# Case Study: An Antibody Fv Against a Bacterial Carrier Domain

The target is a carrier domain-containing protein from Bacteria.

Target sequence: MTAPSADILRNDVDEIIRRIRPDFKGEIKDADRLREDIGLDSLHAMELLSAVTEKYELDVDIEEVQEVKTVGDVVNFLTTTMG

Starting antibody Fv, heavy and light chains, each numbered sequentially: VH: EVQLVESGGGLVQPDGSLRLSCAVSGYKRIYFIFINWIRQTPGKGLEWVASVLGFWFQDYNPSVKGRITISRDGSKNTFYLQMNSLRAEDTAVYYCAKPDFSGRYFRFVVWGQGTLVTVSS VL: DIQLTQSPSSLSASVGDRVTITCRASKSISGGDHNYLNWYQQKPGRAPKLLIYAASRLSSGVPSRFSGSGSGTHFTLTISSLQPEDFATYYCQQLYGDFFTFGQGTKVEIK

Predicted complex (target, then binder):
């Protein structure tokens, strides 16, 4: 699988977030914190991880990455894992 | 097969502290580690206490928020539930549970045997 | 938060009986085509064991005499022909709200 660009990954992450939180109305920004700004709980976060790992067929140990708190951190995680 | 073993329960005085452990074994590869603490009070049934998803999220039942924290050791195989300012209502058997999931079908399939915490006045 | 109320709280039954347990949610726990409701069995001194997930899906290794149905706020667990190993306490659990909650339990006893 060819590694998508960061822009493509960001669009995919945005689509998944919109699906999980259809009530979120604001613009999604890299600095938005998944919990405090987007409003994800643990189940939402698990859905996000499941969706991205399924879409890109990822085989990752989440313990091997830095703390993931923002939308930008998710994209960086994907870029690093696929890179 | 994955196994969870709780330990660290015991008798503690009100306003005291206790740290429970959840040891994970039989897991070839740690992936989306989502550990949940669930307690059962005598005569009352089951209550969710806290969750941790990797380094990403920690969630706590409002009834225990501020008094309870989850952590793990650097070896990745043991999770801790640190309980402070303990009250009589915290007396329970504490289980750790790990879900299995496939898309939308999230459910708790692996449970430990439980460890008893008694807060005596 | 979402409260789950089970009925009955306890029941007595004989081997071979059909048993039905209900779980009522204080608000809908369905979204899209998914029902966020699981059923567990617990025997004394043991951890809960998953029976049914997504309201109606049988967990691996669970006998086919167990079944679940329902949506929205009303769900049922049915045991079509009660066996000796089925005498236990049964709990429903929701995963829709901000945090997980459980029903108060239904104890199934031998008559």
């Amino acid at each position: 699988m060819t590694a998508p660009s960061a822009d493509i990954l960001r669009n995919d992450v945005d689509e998944i977030i919109r699906r999980i939180r259809p009530d979120f109305k604001g613009e999604i920004k890299d600095a938005d914190r998944l919990r405090e700004d987007i409003g994800l709980d643990s189940l939402h976060a698990m859905e996000l991880l499941s969706a991205v790992t399924e879409k890109y067929e990822l085989d990752v140990d989440i313990e091997e990455v830095q703390e993931v708190k923002t939308v930008g951190d998710v994209v960086n995680f994907l870029t690093t894992t696929m890179g | 097969e994955v196994q969870l073993v709780e330990s660290g329960g015991g008798l503690v005085q009100p306003d005291g502290s206790l740290r429970l452990s959840c040891a994970v074994s039989g897991y070839k590869r740690i992936y989306f580690i989502f550990i949940n603490w669930i307690r059962q009070t005598p005569g009352k049934g089951l209550e969710w206490v806290a969750s941790v998803l990797g380094f990403w999220f920690q969630d706590y039942n409002p009834s225990v928020k501020g008094r309870i924290t989850i952590s793990r050791d650097g070896s990745k195989n043991t999770f801790y539930l640190q309980m402070n300012s303990l009250r009589a209502e915290d007396t329970a058997v504490y289980y750790c549970a790990k879900p299995d999931f496939s898309g939308r079908y999230f459910r708790f399939v692996v449970w430990g045997q439980g460890t008893l915490v008694t807060v005596s006045s | 938060d979402i409260q789950l109320t089970q009925s009955p709280s306890s029941l007595s039954a004989s081997v071979g009986d059909r048993v039905t347990i209900t779980c009522r949610a204080s608000k809908s726990i369905s979204g899209g085509d998914h029902n966020y409701l699981n059923w567990y069995q617990q025997k004394p001194g043991r951890a809960p064991k998953l029976l049914i997930y997504a309201a109606s899906r049988l967990s691996s290794g669970v006998p086919s005499r167990f079944s679940g149905s329902g949506s929205g706020t009303h769900f049922t667990l049915t045991i079509s022909s009660l066996q000796p190993e089925d005498f236990a306490t049964y709990y429903c659990q929701q995963l829709y709200g901000d945090f997980f909650t459980f029903g108060q339990g239904t104890k199934v006893e031998i008559k």

None of the binders described here has been made or tested; their structures and binding effects alike are computed predictions.

1. The first mutant carries heavy Arg29→Glu and heavy Tyr31→Asp, both in CDR-H1. Looking at this pair, the predicted binding verdict is unfavorable, and the starting design remains the working design. Arg29 has no steady contact with the target beforehand, and Tyr31 only grazes target Asp61. Neither replacement is placed with confidence. A likely reason is charge: both mutations add an acid to a loop facing target Asp59, Asp61, Glu63 and Glu64.

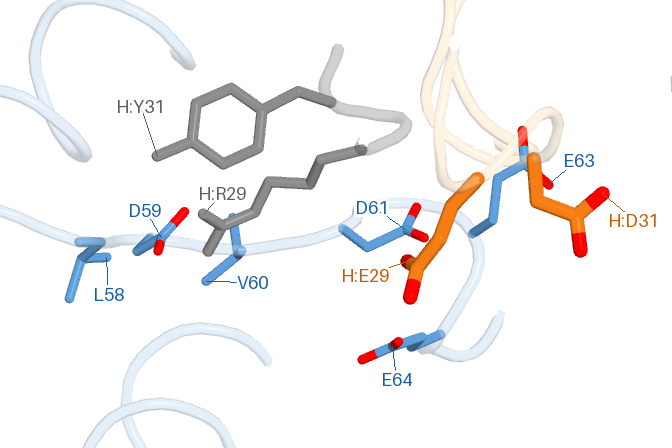
Heavy Arg29→Glu and Tyr31→Asp near target Asp59, Asp61, Glu63 and Glu64, with the old side chains in gray, the new ones in orange and the target's residues in blue. Each close-up shows one of several predicted models, with close polar atoms joined by dashes; the discussion ignores those that don't recur across predictions.

2. The next mutant has a single mutation, heavy Phe101→Arg, in CDR-H3. With Arg101 in place, the binder is predicted to outperform the working design, and the mutation is carried forward. Phe101 lies against target Met46 and Ser50. In a shifted pose, Arg101 instead reaches target Asp61 and Glu63, forms salt bridges with Asp61 and Glu64, and pairs backbone to backbone with Ile62. Heavy Phe32 also gains contact with target Val68, and heavy Leu53 with Ser42. The gain probably reflects a positive charge meeting an acidic patch.

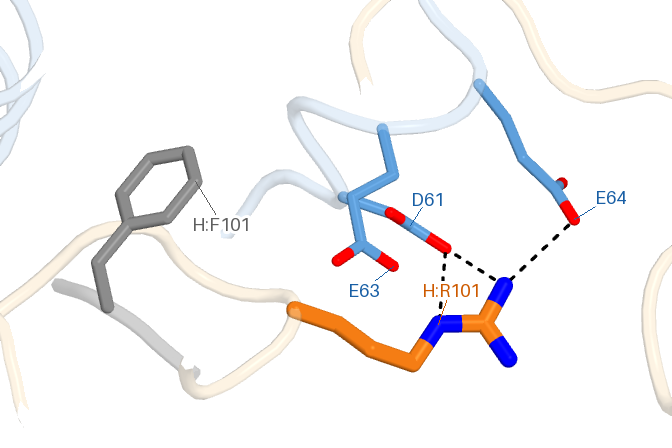
Heavy Phe101→Arg beside target Asp61, Glu63 and Glu64, with the old binder laid onto the new pose.

3. Here heavy Phe57→Glu in CDR-H2 is combined with heavy Pro99→His in CDR-H3. As long as both are included, the binder is expected to fall far behind the working design, so neither is kept. Phe57 covers target Leu34, Arg35, Asp41, Ser42 and Ala45, whereas Pro99 makes only slight contact with Met46 and Glu63. Neither new side chain has a reliable predicted position. Glutamate presumably cannot replace the broad hydrophobic surface of phenylalanine, though this mutant does not separate the two effects.

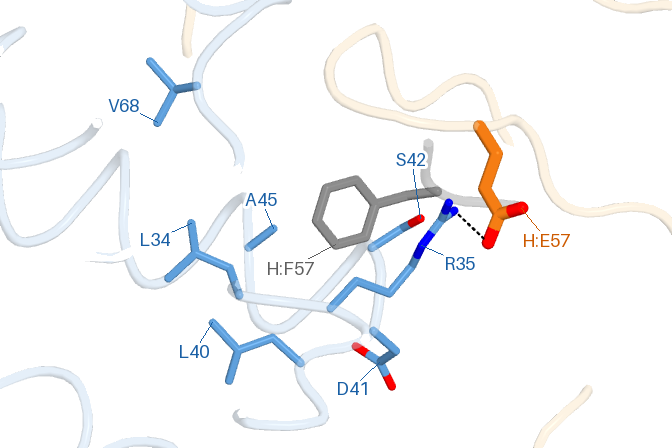
Heavy Phe57→Glu near target Leu34, Arg35, Asp41, Ser42 and Ala45.

4. This mutant combines heavy Phe32→Asn in CDR-H1 with heavy Arg101→His and Gly103→Leu in CDR-H3. The predicted outcome is a strongly destabilized complex, and all three are dropped. In the working design, Phe32 packs against target Leu49, Glu67 and Val68 and pairs through its backbone with Glu63. Arg101 holds its salt bridges to Asp61 and Glu64, and the backbone of Gly103 hydrogen-bonds to Ser50. None of the replacements is confidently placed. Lost hydrophobic surface at position 32 may contribute, but the three effects cannot be divided.

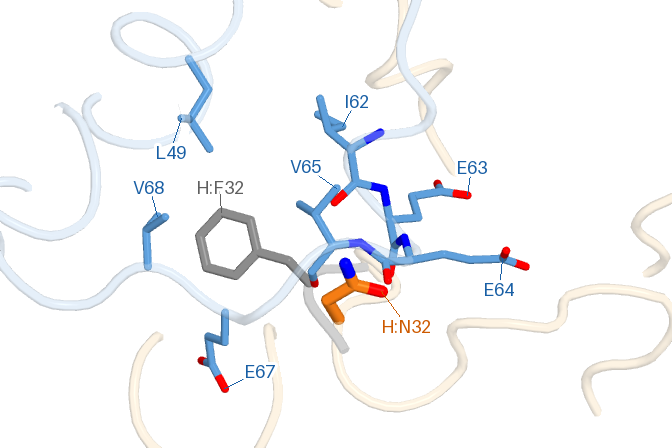
Heavy Phe32→Asn near target Leu49, Glu63, Glu67 and Val68, laid onto the earlier design's pose.

5. Two mutations come next: heavy Tyr31→Lys in CDR-H1 and heavy Phe55→Ala in CDR-H2. Their combined effect on target engagement is predicted to be an improvement on the working design, and both are carried forward. Lys31 keeps the backbone pairing with target Glu63 and the packing on Glu64 and Val65, losing only Gln66. Ala55 gives up the packing on Glu67 but keeps a backbone hydrogen bond to it. Elsewhere, heavy Tyr105 gains a hydrogen bond to Glu54, while heavy Ile33 loses its contact with Glu63. Lysine's positive charge plausibly suits these acidic surroundings.

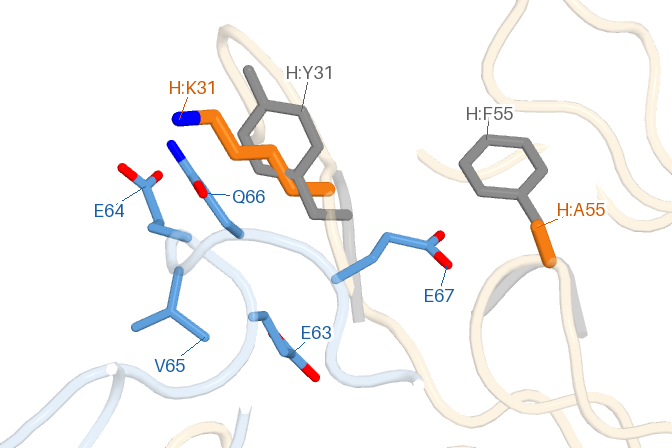
Heavy Tyr31→Lys and Phe55→Ala near target Glu63, Glu64, Val65, Gln66 and Glu67.

6. Heavy Phe32→Ile is now tried together with heavy Arg101→Phe. The verdict on this mutant is a severely impaired binder, by prediction, and the working design stands. The pose shifts. Ile32 touches target Leu49 and Val65, without the former backbone pairing to Glu63. Phe101 returns to Met46 and Ser50, abandoning salt bridges with Asp61, Glu63 and Glu64. Heavy Arg29 gains a salt bridge with Asp59, but heavy Tyr27 loses its hydrogen bond to Glu63. Loss of the positive charge at position 101 is a reasonable suspect, consistent with the second mutant.

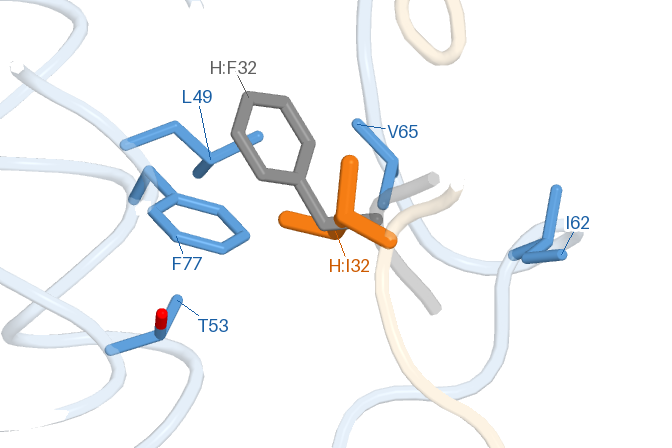
Heavy Phe32→Ile near target Leu49, Ile62 and Val65, with the old binder laid onto the new pose.

7. Heavy Phe32→Ile appears again, this time with heavy Pro99→Leu. Looking at the pair, the predicted verdict is favorable, and both enter the working design. Ile32 settles against target Met46 and Leu49, while Leu99 merely skims Leu43. The pose shifts again: heavy Lys31 now forms a salt bridge with Asp59 and packs on Asp59 and Val60, although heavy Tyr27 loses its contacts with Glu63. The new lysine–aspartate pairing may help. Isoleucine at position 32 is evidently compatible with a better prediction when Arg101 is retained.

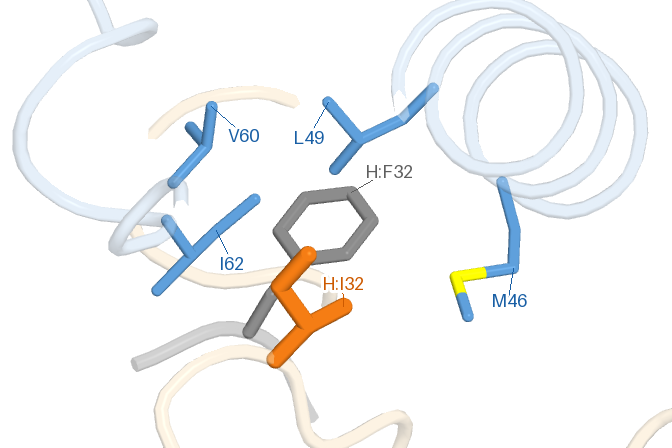
Heavy Phe32→Ile near target Met46, Leu49, Val60 and Ile62, with the old binder laid onto the new pose.

8. The following mutant reverses position 32, heavy Ile32→Phe, and adds heavy Trp56→Glu in CDR-H2. With both in place, the binder is predicted to underperform the working design by a wide margin, and neither is kept. Trp56 spreads over target Ala45, Leu49, Ile62, Val65 and Gln66, and its side chain hydrogen-bonds to the backbone of Val65 and Val68. Neither replacement has a dependable modelled position. Glutamate probably cannot supply tryptophan's large aromatic surface, but the reversal at position 32 may also matter.

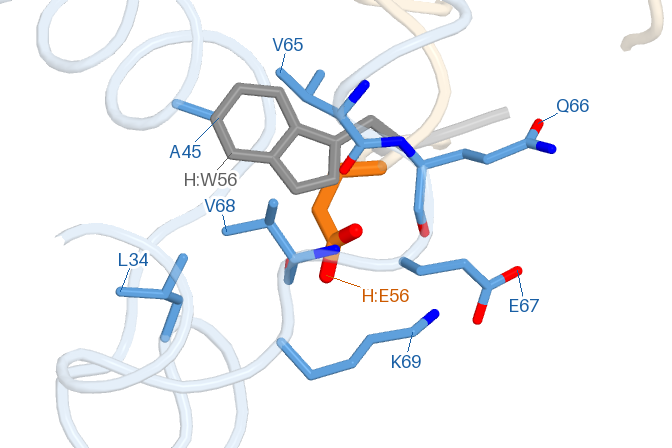
Heavy Trp56→Glu near target Ala45, Val65, Gln66 and Val68, laid onto the earlier design's pose.

9. Three heavy-chain mutations are combined here: Arg29→Thr in CDR-H1, Gly54→Lys in CDR-H2 and Phe106→Tyr in CDR-H3. As long as they are present, the binder is expected to trail the working design badly, and all are discarded. Thr29 loses the salt bridge that Arg29 makes with target Asp61. Lys54 gains packing on Ile62 and a side-chain hydrogen bond to its backbone. Tyr106 keeps Met46 but loses Leu43 and Glu47, and heavy Lys31 loses its backbone pairing with Ile62. The missing charge at position 29 may contribute; no single mutation can be blamed.

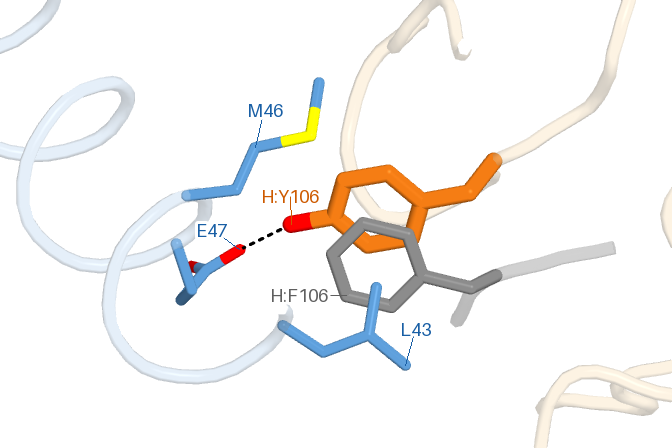
Heavy Phe106→Tyr near target Leu43, Met46 and Glu47.

10. This mutant brings together heavy Leu53→Arg and Phe57→Asn in CDR-H2 and light Asp98→Val in CDR-L3. The predicted outcome is a markedly destabilized complex, and the working design is unchanged. Leu53 packs on target Ala45, Met46 and Ile62, and Phe57 on Arg35, Leu40, Asp41, Ser42 and Ala45. Light Asp98 sits near Asp41, a like charge. No replacement is confidently positioned. Polar side chains at the two heavy-chain positions probably forfeit hydrophobic packing, and removing the light-chain acid does not rescue the mutant.

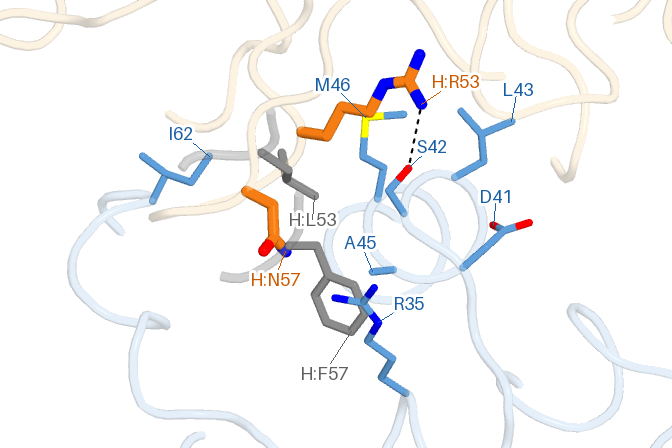
Heavy Leu53→Arg and Phe57→Asn near target Arg35, Asp41, Ser42, Ala45, Met46 and Ile62.

11. Heavy Asp59→Glu in CDR-H2 is paired with heavy Arg101→His in CDR-H3. The effect on target engagement is predicted to be a large reduction relative to the working design, so both are rejected. Glu59 retains the salt bridge with target Arg35 and the hydrogen bond to the backbone of Ser42, but loses a second hydrogen bond to Ser42. His101 keeps a hydrogen bond to Ser50 and gains Met46, but loses the salt bridge with Glu54. The longer glutamate may fit less well despite its identical charge, though the contribution of His101 remains unresolved.

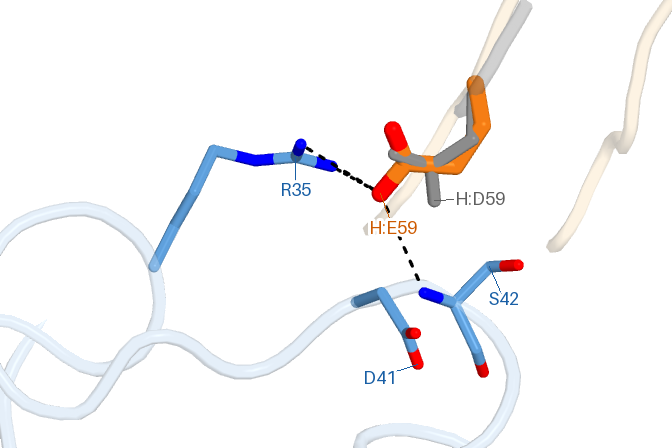
Heavy Asp59→Glu near target Arg35, Asp41 and Ser42.

12. A lone mutation follows, heavy Phe57→Asp in CDR-H2. The verdict is again a prediction: a severely impaired binder, with the working design retained. Phe57 packs on target Arg35, Leu40, Asp41, Ser42 and Ala45, whereas Asp57 has no trustworthy placement. With nothing else changed, the predicted loss belongs to this substitution. The likely explanation is that a small, charged side chain cannot replace an aromatic one at a packing position.

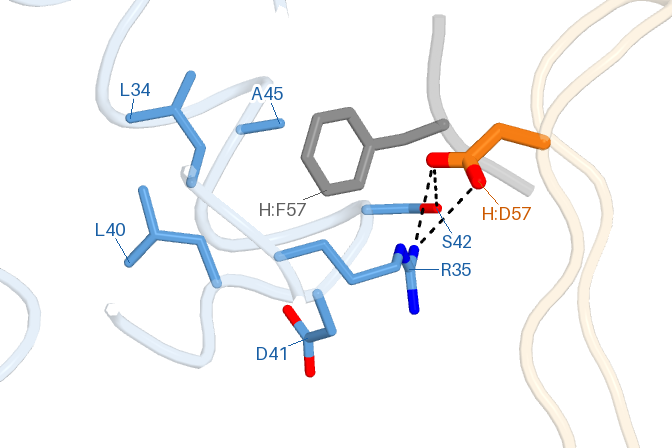
Heavy Phe57→Asp near target Leu34, Arg35, Leu40, Asp41, Ser42 and Ala45.

13. Two CDR-H1 mutations are made together, heavy Arg29→Ser and heavy Lys31→Pro. Looking at the pair, the predicted verdict is strongly unfavorable, and neither is adopted. Ser29 loses the salt bridge with target Asp61. Pro31 preserves the backbone pairing with Ile62 but loses the salt bridge with Asp59 and the packing on Asp59, Val60 and Asp61. Removing two positive charges from an acidic neighborhood probably costs binding, although their separate shares are unknown.

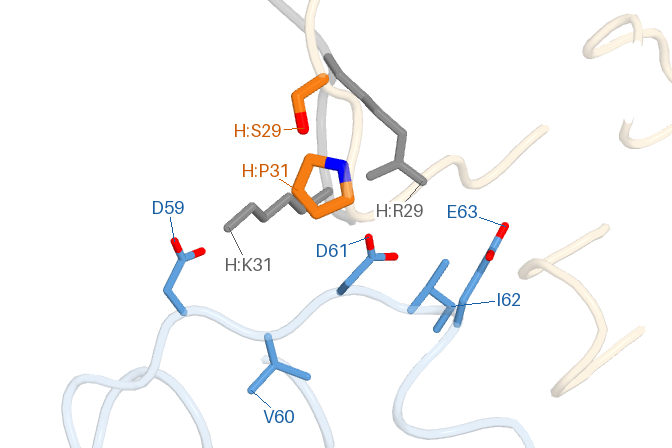
Heavy Arg29→Ser and Lys31→Pro near target Asp59, Val60, Asp61 and Ile62.

14. The next mutant combines heavy Arg29→Lys in CDR-H1 with heavy Leu53→Ala in CDR-H2. With both in place, the binder is predicted to fall well short of the working design, which stays as it is. Lys29 exchanges the salt bridge with target Asp61 for one with Asp59. Ala53 loses the packing on Ala45 and Met46 and only brushes Ile62. Heavy Phe34 gains Ile62 but loses Ser42, and heavy Ile32 loses Met46. Since position 29 keeps its charge, the smaller side chain at 53 is the likelier cause, but this is not isolated.

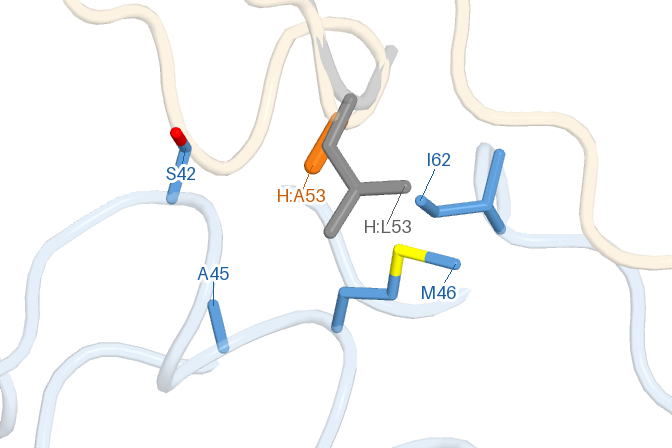
Heavy Leu53→Ala near target Ala45, Met46 and Ile62.

15. Heavy Phe34→Tyr in CDR-H1, heavy Leu99→Pro in CDR-H3 and light Leu95→His in CDR-L3 are introduced together. As long as all three are included, the binder is expected to outbind the working design, and they are carried forward. Tyr34 loses target Met46 but keeps Ser42 and Leu43, adding side-chain hydrogen bonds to Ser42 and to the backbone of Leu43. Pro99 has no steady contact, and His95 still only grazes Leu43. Heavy Ser102 gains a hydrogen bond to Ser50, while heavy Arg101 loses its salt bridge with Glu54. Tyrosine's added polarity is a plausible benefit, but the three mutations are not separated.

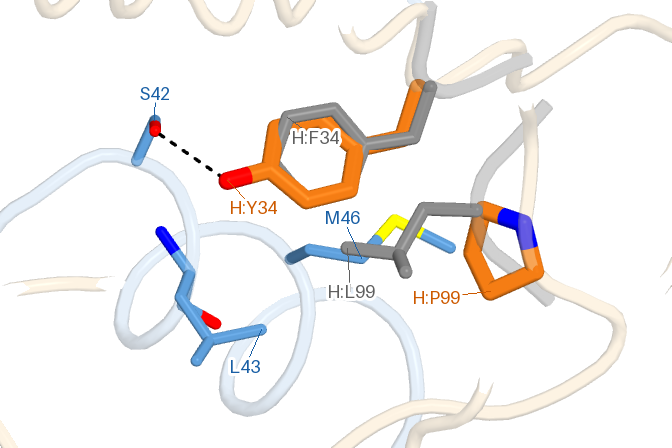
Heavy Phe34→Tyr and Leu99→Pro near target Ser42, Leu43 and Met46.

This last mutant is the best design overall, predicted to bind far better than the start. It differs from it by heavy Tyr31→Lys, Phe32→Ile, Phe34→Tyr, Phe55→Ala and Phe101→Arg, and light Leu95→His; heavy position 99 is proline again.

Final design, heavy and light chains: VH: EVQLVESGGGLVQPDGSLRLSCAVSGYKRIKIIYINWIRQTPGKGLEWVASVLGAWFQDYNPSVKGRITISRDGSKNTFYLQMNSLRAEDTAVYYCAKPDRSGRYFRFVVWGQGTLVTVSS VL: DIQLTQSPSSLSASVGDRVTITCRASKSISGGDHNYLNWYQQKPGRAPKLLIYAASRLSSGVPSRFSGSGSGTHFTLTISSLQPEDFATYYCQQHYGDFFTFGQGTKVEIK

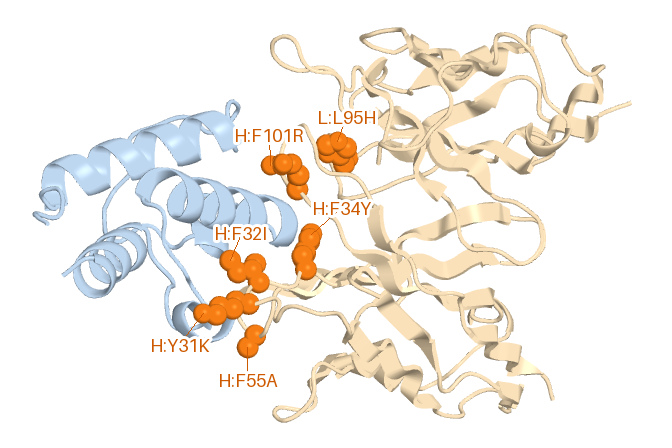
The whole final complex, with the target in pale blue, the binder in pale orange and the side chains that differ from the start as orange spheres.

What this target wants from a binder, as far as the predictions show, is a hydrophobic CDR-H2 flanked by well-placed charges. They favor an aromatic residue at heavy 57, against target Arg35, Leu40, Asp41, Ser42 and Ala45; aspartate fails there alone, and glutamate and asparagine fail in combinations. They also favor keeping leucine at 53 and tryptophan at 56, though those replacements were never tested singly. Aspartate at 59 joins Arg35 and Ser42, and even glutamate is doubtful. Near the target's acidic stretch from Asp59 to Glu64, the predictions favor basic residues at heavy 29 and 31 and discourage acids. Arginine at 101 helps when introduced alone, but its contacts later move, so its role in the final complex is less certain. Isoleucine at 32 and tyrosine at 34 suit the final design, with their individual contributions unproven. Bulk at 55 appears dispensable.